Side-chain substitutions in a minibinder against ribosomal protein bL21

The target is the bacterial large ribosomal subunit protein bL21.

Target sequence: MYAVVVTGGKQYKVTEGDVLFVEKLDAEVDAAIELDNVLAISKDNGEFVVGKPVVEGAKVTAKVLKQGKAKKVVVFKYKPKKHYRKKQGHRQPYTKIQIEKINA

Starting binder sequence: SKPERMFEQFKQALKELEDDIVDAFEKTGKLEEIDYMEERVETLANIFKLMFLEDDSGVPPEEKEEWKKYADDAFDKLFDKIDEYKEILRKQQ

Predicted complex (target, then binder):
Amino acid sequence: MYAVVVTGGKQYKVTEGDVLFVEKLDAEVDAAIELDNVLAISKDNGEFVVGKPVVEGAKVTAKVLKQGKAKKVVVFKYKPKKHYRKKQGHRQPYTKIQIEKINA
Amino acid sequence: SKPERMFEQFKQALKELEDDIVDAFEKTGKLEEIDYMEERVETLANIFKLMFLEDDSGVPPEEKEEWKKYADDAFDKLFDKIDEYKEILRKQQ
């Protein structure tokens, strides 16, 4: 069984047991959480349910494994202009989670 | 097969969304409702990408190409309808 969920403005295709890195969530390590909206469910029998925009009654639970930041990324601008992006060395906060259960 | 059954249900979701777009225009005539429908089209397009086009989808490459063409054509038609409805409503200011 797969679900498409949205959290932090991004969509993720998930199944039970998946470990993924999502946009930072305000939760303690080892906490149980519910992911925001469930947009679609794909069942093992080939049944595919699409929400309008969410699948009513569907829930995805996960466990927080880690709160962290991605590695610093240095971007070298070869031909700088005022309109170009000037951000260097951004470390994006993330939450590492494990999908525990998809209730459809 | 599982991917084919899923794709048939995706096609049904496209049809239902088209009906909902028409209903939003005819029953409300509100630009904000049409903007909401546009967001739904974008969401469904991303769901299609995640479920049918990614490497772990289980869809054979030849079917990916065919189904992608079908879906792209369908989404273009939905966006065209959205744009048409927005044009009409903006002229009624």

All structures and binding outcomes here are computed predictions, not measurements.

1. The first candidate is Ala13Tyr/Thr43Ser. In the binder, Ala13 of helix 1 rests on target Val50, while Thr43 of helix 2 grazes target Gln11 and Leu39. The predicted hold on the target is tighter, and the candidate replaces the starting design as the incumbent. Tyr13 lies along target Phe48, Val49 and Val50, hydrogen-bonding to the backbone of Phe48 and Val50, while Ser43 only brushes target Leu39. Broader coverage of the strand may help, but neither substitution is tested alone.

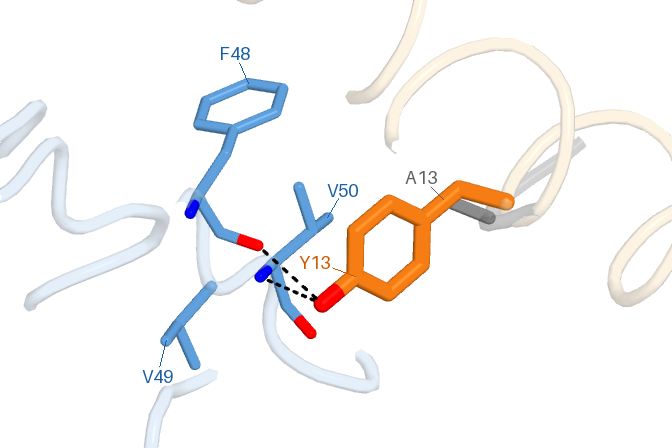
Ala13Tyr beside target Phe48, Val49 and Val50, with the old side chain gray, the new one orange and target residues blue. Throughout, dashed lines are the polar contacts of just the one model drawn; the text counts only contacts that most of the models share.

2. Glu16Gln/Ile47Leu alters a helix 1 glutamate salt-bridged to target Lys52 and a helix 2 isoleucine seated against target Leu39, Ala40 and Phe48. The computed effect on binding is unfavorable, and the incumbent stays. No reliable pose emerges, so contacts cannot show whether the lost charge or the shifted branching matters.

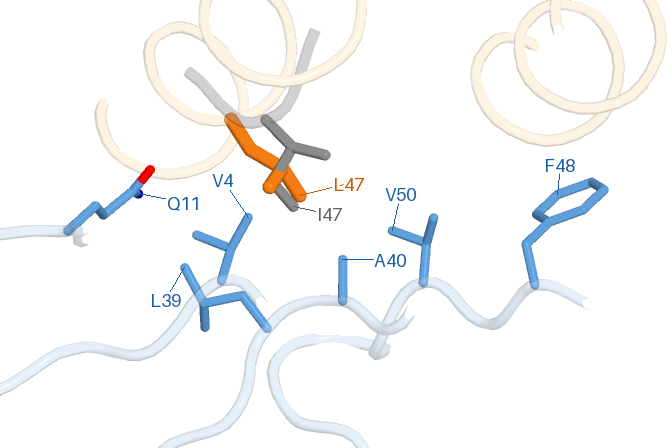
Ile47Leu among target Val4, Gln11, Leu39, Ala40, Phe48 and Val50.

3. Tyr36Ala/Leu44Tyr changes helix 2, where Tyr36 meets target Pro53 and hydrogen-bonds to the backbone of target Lys52, and Leu44 touches target Val50. The candidate is predicted to be a better binder than the incumbent and succeeds it. Ala36 has no lasting contact, but Tyr44 keeps target Val50 and adds a hydrogen bond to the backbone of target Gly51. This pairing of ring packing and a polar anchor plausibly outweighs the contacts given up.

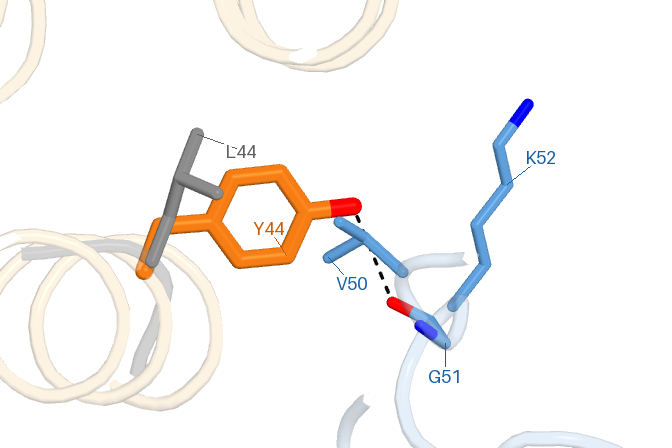
Leu44Tyr beside target Val50, Gly51 and Lys52.

4. Arg40Glu reverses the charge of a helix 2 residue lying against target Lys52 and Pro53. Predicted affinity is severely compromised, and the incumbent stands. Glu40 retains only the proline contact and forms no salt bridge with the lysine, despite their opposite charges. An acid seems poorly suited here, though the contacts do not explain so large a loss.

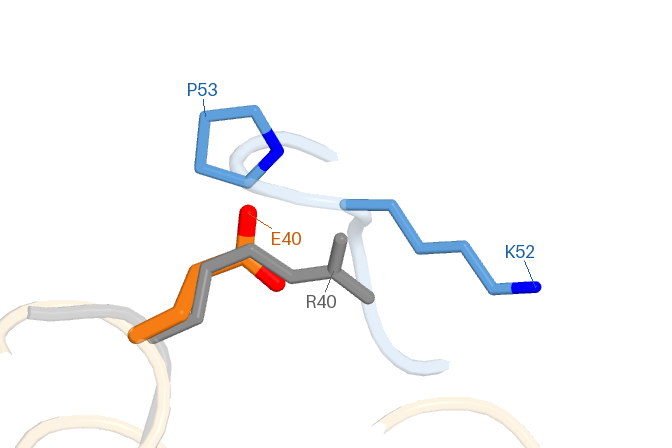
Arg40Glu with target Lys52 and Pro53.

5. Lys2Arg/Tyr44Pro replaces a helix 1 lysine that hydrogen-bonds to the backbone of target Lys43 and touches Asp44 and Gly46, along with the tyrosine engaging target Val50 and Gly51. The modelled hold is far looser, and neither substitution is kept. The pose is uncertain. Proline lacks both the aromatic ring and the amide hydrogen a helix needs, making it the likelier cause.

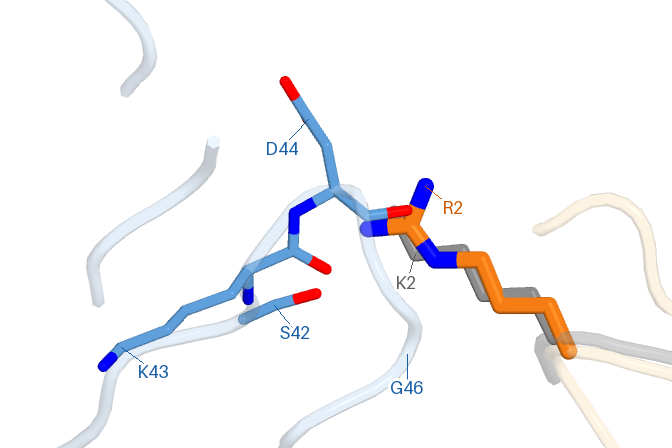
Lys2Arg, laid onto the earlier design's pose, near target Ser42, Lys43, Asp44 and Gly46.

6. Phe10Leu/Phe52Tyr changes rings on binder helices 1 and 2 that both press against target Phe48. The predicted effect on binding is strongly unfavorable, so the incumbent remains. The candidate cannot be placed with confidence. Removing one ring and adding a hydroxyl to the other may spoil a close hydrophobic fit.

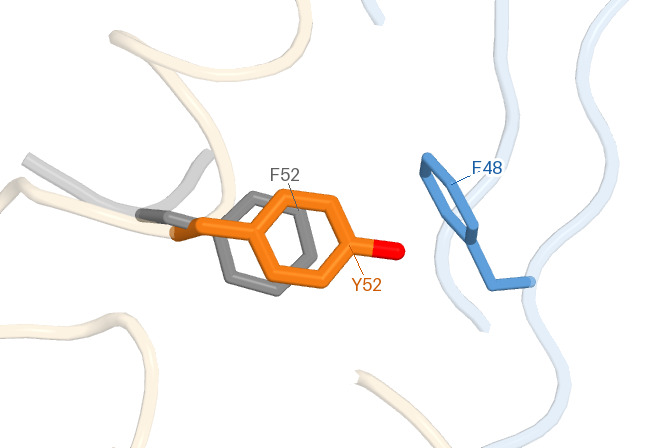
Phe52Tyr next to target Phe48.

7. Asn46Gly removes a helix 2 side chain that leans on target Gln11. This candidate is expected to bind better than the incumbent and takes its place. Gly46 scarcely reaches the glutamine, which now hydrogen-bonds to the binder backbone at Ser43 and Ile47, and Ile47 also gains target Val4. Glycine usually costs helix stability, but here it may make room for a closer approach.

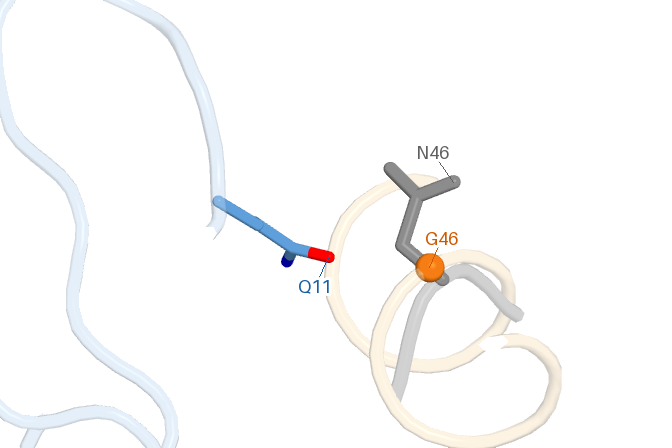
Asn46Gly next to target Gln11.

8. Glu16Gln/Asp76Lys neutralizes the salt-bridge partner of target Lys52 and reverses a helix 3 charge that has no stable target contact. Predicted affinity is improved, and both substitutions pass into the incumbent. Gln16 only skims the lysine, and binder Lys76 finds no steady partner on the target. The contacts leave the gain unexplained.

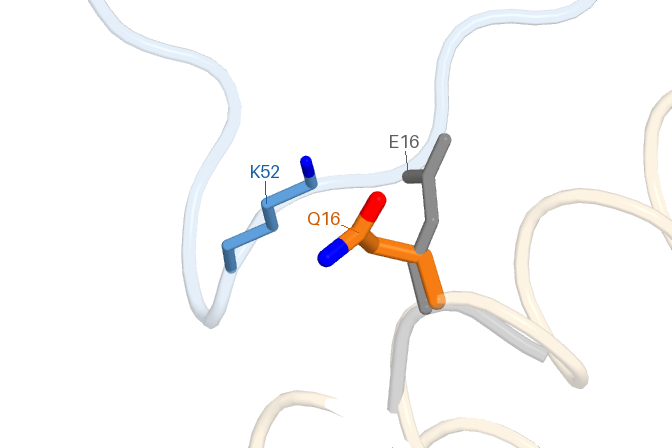
Glu16Gln beside target Lys52.

9. Lys2His/Arg40Gln replaces the binder lysine contacting target Lys43, Asp44 and Gly46, and the arginine against target Lys52 and Pro53. The predicted hold is neither appreciably tighter nor looser, and the incumbent stays. His2 hydrogen-bonds to the backbone of target Asp44 and touches Asn45 and Gly46. Gln40 keeps target Lys52, and binder Met6 gains target Ser42. The new polar residues appear to be adequate stand-ins.

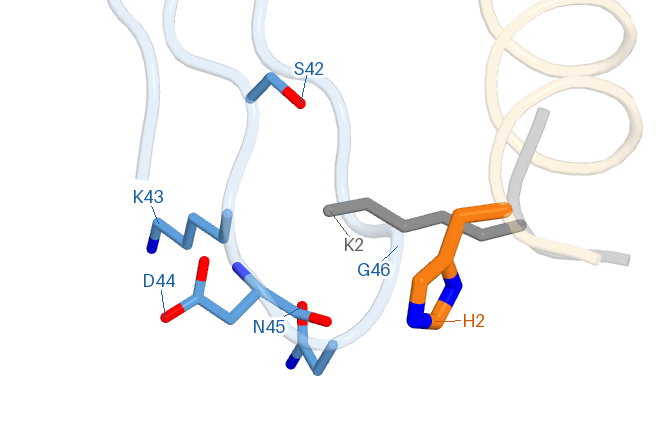
Lys2His beside target Ser42, Lys43, Asp44, Asn45 and Gly46.

10. Lys2Leu/Ile47Leu exchanges the same lysine, together with the isoleucine that sits on target Val4, Leu39 and Ala40 and bonds through its backbone to Gln11. The computed effect on binding is unfavorable, and the pair is dropped. Leu2 retains only target Gly46, whereas Leu47 preserves its predecessor's contacts and adds target Val50. Binder Gln9 loses its hydrogen bond to target Gly46. Weaker polar anchoring of helix 1 could be responsible, as could leucine's shape at position 47, which candidate 2 shares.

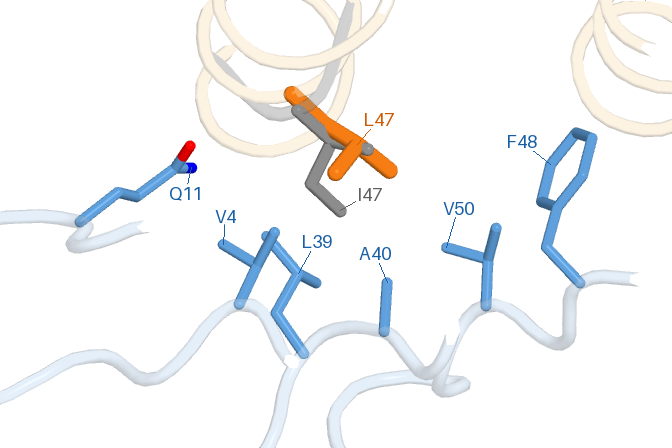
Ile47Leu with target Val4, Gln11, Leu39, Ala40, Phe48 and Val50.

11. Tyr13Leu/Asp56Gln changes the tyrosine now spanning target Val49, Val50 and Lys52, and a binder loop aspartate salt-bridged to target Lys13. The candidate is modelled as a much worse binder than the incumbent, which remains. Leu13 touches target Phe48 and Val50 without hydrogen bonding, and Gln56 disengages while binder Asp55 takes over the salt bridge. Hydrogen bonds from binder Tyr44 and Ile47 also vanish, suggesting a wider disturbance that cannot be assigned to either substitution.

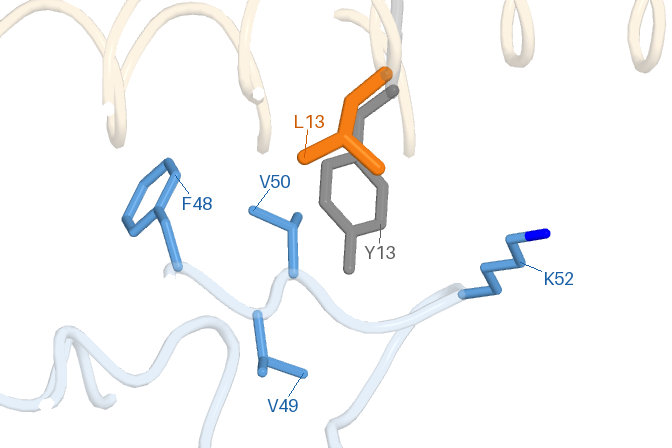
Tyr13Leu beside target Phe48, Val49, Val50 and Lys52.

12. Met6Phe/Phe10Leu alters neighbors on helix 1 that both contact target Phe48. Predicted affinity is heavily compromised, and the incumbent is retained. Phe6 reaches target Gly46 and Phe48, but Leu10 makes no steady contact. A ring at position 6 apparently cannot replace one at position 10, although Phe6 may carry its own cost.

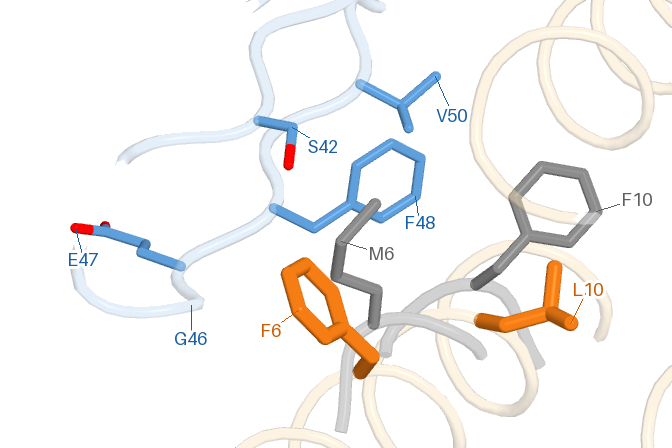
Met6Phe/Phe10Leu with target Ser42, Gly46, Glu47, Phe48 and Val50.

13. Asp20Trp/Arg40Gln replaces a helix 1 aspartate without lasting target contact and the arginine beside target Lys52 and Pro53. The computed hold is about the same, and neither substitution is adopted. Trp20 settles against the lysine while Gln40 keeps the proline. Together they may cover what arginine covered alone, with no net benefit from the large ring.

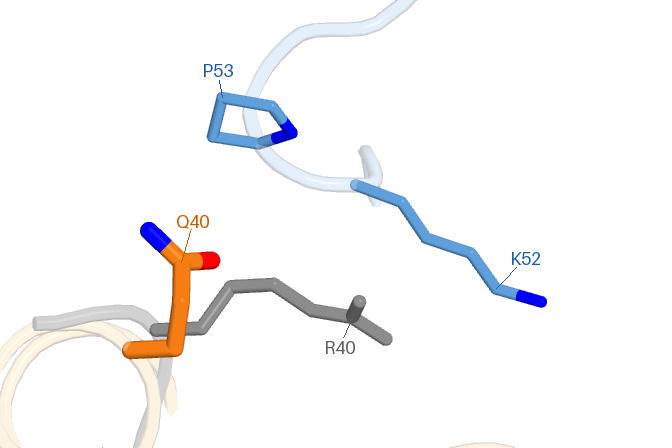
Arg40Gln with target Lys52 and Pro53.

14. Asp19Lys/Ser43Thr reverses a helix 1 charge with no steady target partner and restores threonine where the binder backbone bonds to target Gln11. The predicted effect on binding is essentially null, leaving the incumbent in place. Lys19 remains unengaged, while Thr43 keeps the bond and rests against target Leu39. A backbone interaction presumably accommodates either small side chain.

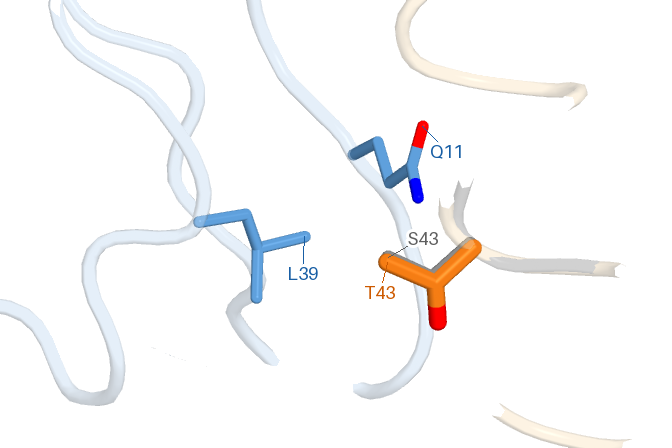
Ser43Thr beside target Gln11 and Leu39.

15. Asp56Leu removes the binder loop carboxylate paired with target Lys13. The candidate is predicted to bind worse than the incumbent and is set aside. Leu56 makes no stable contact and no replacement salt bridge appears. Binder Tyr13 also loses target Lys52, and binder Leu50 loses target Val4. The charge pair probably helps seat this edge of the interface.

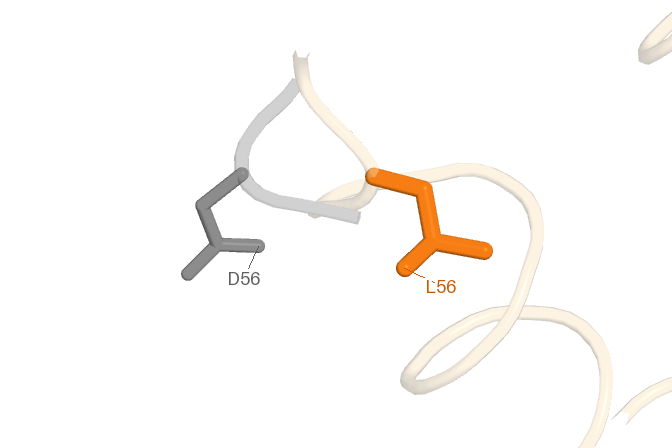
Asp56Leu, with the old binder laid onto the new pose and no target residue near enough to draw.

16. Met51Leu/Phe52Tyr changes adjacent helix 2 residues that both meet target Phe48, with Met51 also touching target Val4 and Lys13. Modelled affinity is sharply compromised, and the incumbent stands. Leu51 keeps those partners and adds target Tyr2, but Tyr52 hardly reaches target Phe48, which also loses its contact with binder Phe10 and its hydrogen bond with binder Gln9. The added hydroxyl may disrupt the aromatic cluster, consistent with candidate 6, though neither candidate isolates it.

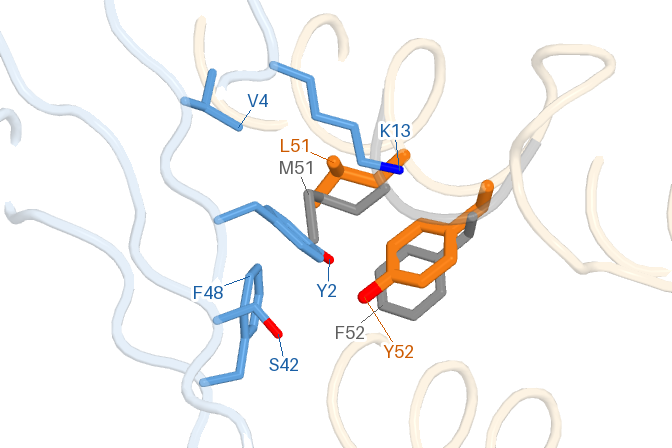
Met51Leu/Phe52Tyr among target Tyr2, Val4, Lys13, Ser42 and Phe48.

17. Gln16Glu restores the acid where the binder's glutamine lightly touches target Lys52. The predicted hold is effectively unchanged, and Gln16 stays. The salt bridge returns without evident benefit, perhaps because water competes for both charges. By inference, the gain in candidate 8 may owe more to Asp76Lys.

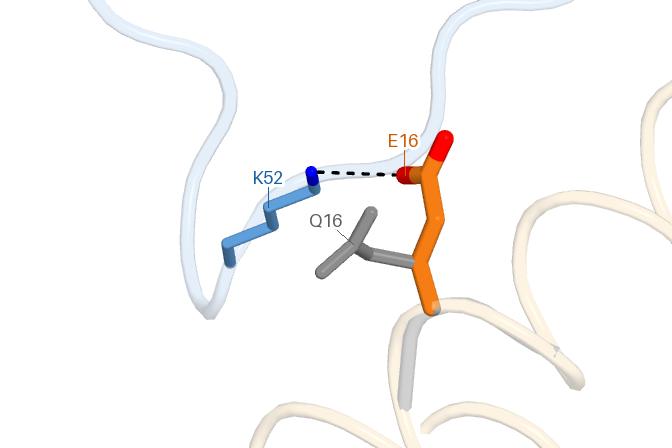
Gln16Glu beside target Lys52.

18. Tyr13Ala removes the binder side chain that covers target Val49, Val50 and Lys52 and hydrogen-bonds to the Val50 backbone. The computed effect on binding is about null, and the incumbent keeps Tyr13. Ala13 touches only target Val50. The tyrosine thus seems dispensable in this background, whatever it contributes in candidate 1, and its absence alone is unlikely to explain candidate 11.

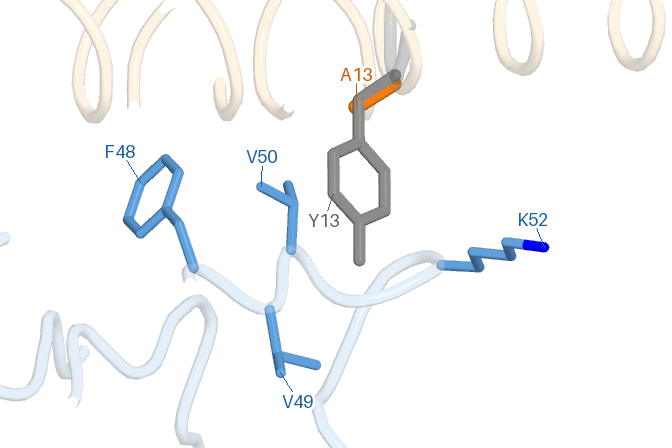
Tyr13Ala beside target Phe48, Val49, Val50 and Lys52.

19. Tyr44Trp enlarges the helix 2 residue that rests on target Val50 and hydrogen-bonds to the Gly51 backbone. The candidate is predicted to be a far worse binder than the incumbent and is not kept. Trp44 retains the valine contact but loses the bond, and binder Gln9 and Tyr13 lose their bonds to target Gly46 and Val50, respectively. The bulkier ring, lacking tyrosine's hydroxyl, probably unsettles helix 1 as well.

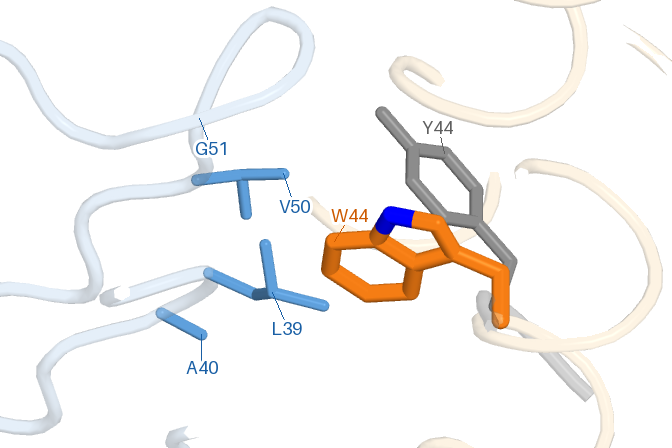
Tyr44Trp, with the old binder laid onto the new pose, near target Leu39, Ala40, Val50 and Gly51.

The best design overall is candidate 8, carrying Ala13Tyr/Glu16Gln/Tyr36Ala/Thr43Ser/Leu44Tyr/Asn46Gly/Asp76Lys. It is predicted to bind far better than the starting design, and its interface is modelled with confidence.

Final binder sequence: SKPERMFEQFKQYLKQLEDDIVDAFEKTGKLEEIDAMEERVESYAGIFKLMFLEDDSGVPPEEKEEWKKYADDAFKKLFDKIDEYKEILRKQQ

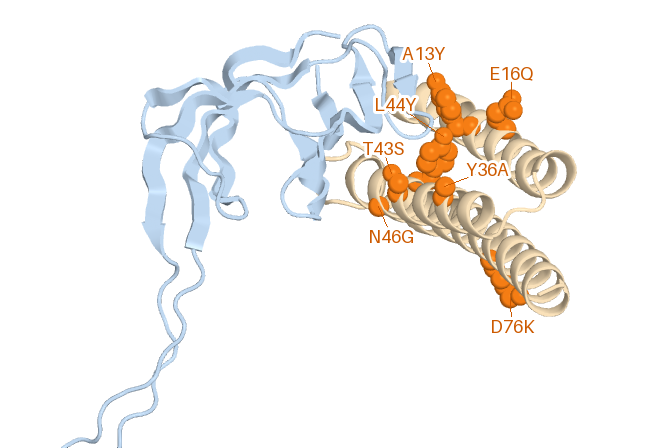
The final complex, with the target pale blue, the binder pale orange and side chains that differ from the start as orange spheres.

Against this target, the predictions favor a hydrophobic center bordered by backbone hydrogen bonds. Binder Met6, Phe10, Met51 and Phe52 surround target Phe48, while binder Ile47 and Leu50 extend the packing over the region around target Val4. Keeping this set is favored, although the evidence comes from paired substitutions. At the border, binder Gln9 bonds to the target backbone at Gly46 and Phe48, and binder Tyr44 does so at Gly51.

Single substitutions in the binder support tyrosine at 44, glycine at 46 opposite target Gln11, and aspartate at 56 opposite target Lys13. Other binder positions appear more tolerant: 13 accepts tyrosine or alanine, and 16 glutamine or glutamate. In the pairs tried, 2 accepts lysine or histidine, 40 arginine or glutamine, and 43 serine or threonine.

The predictions disfavor glutamate at binder position 40, tryptophan at 44 and leucine at 56. Proline at 44, leucine at 10 or 47 and tyrosine at 52 are also suspect, though never tested alone. Added contacts do not by themselves raise predicted affinity, and preserving the fit around target Phe48 and along the adjoining backbone appears to matter more.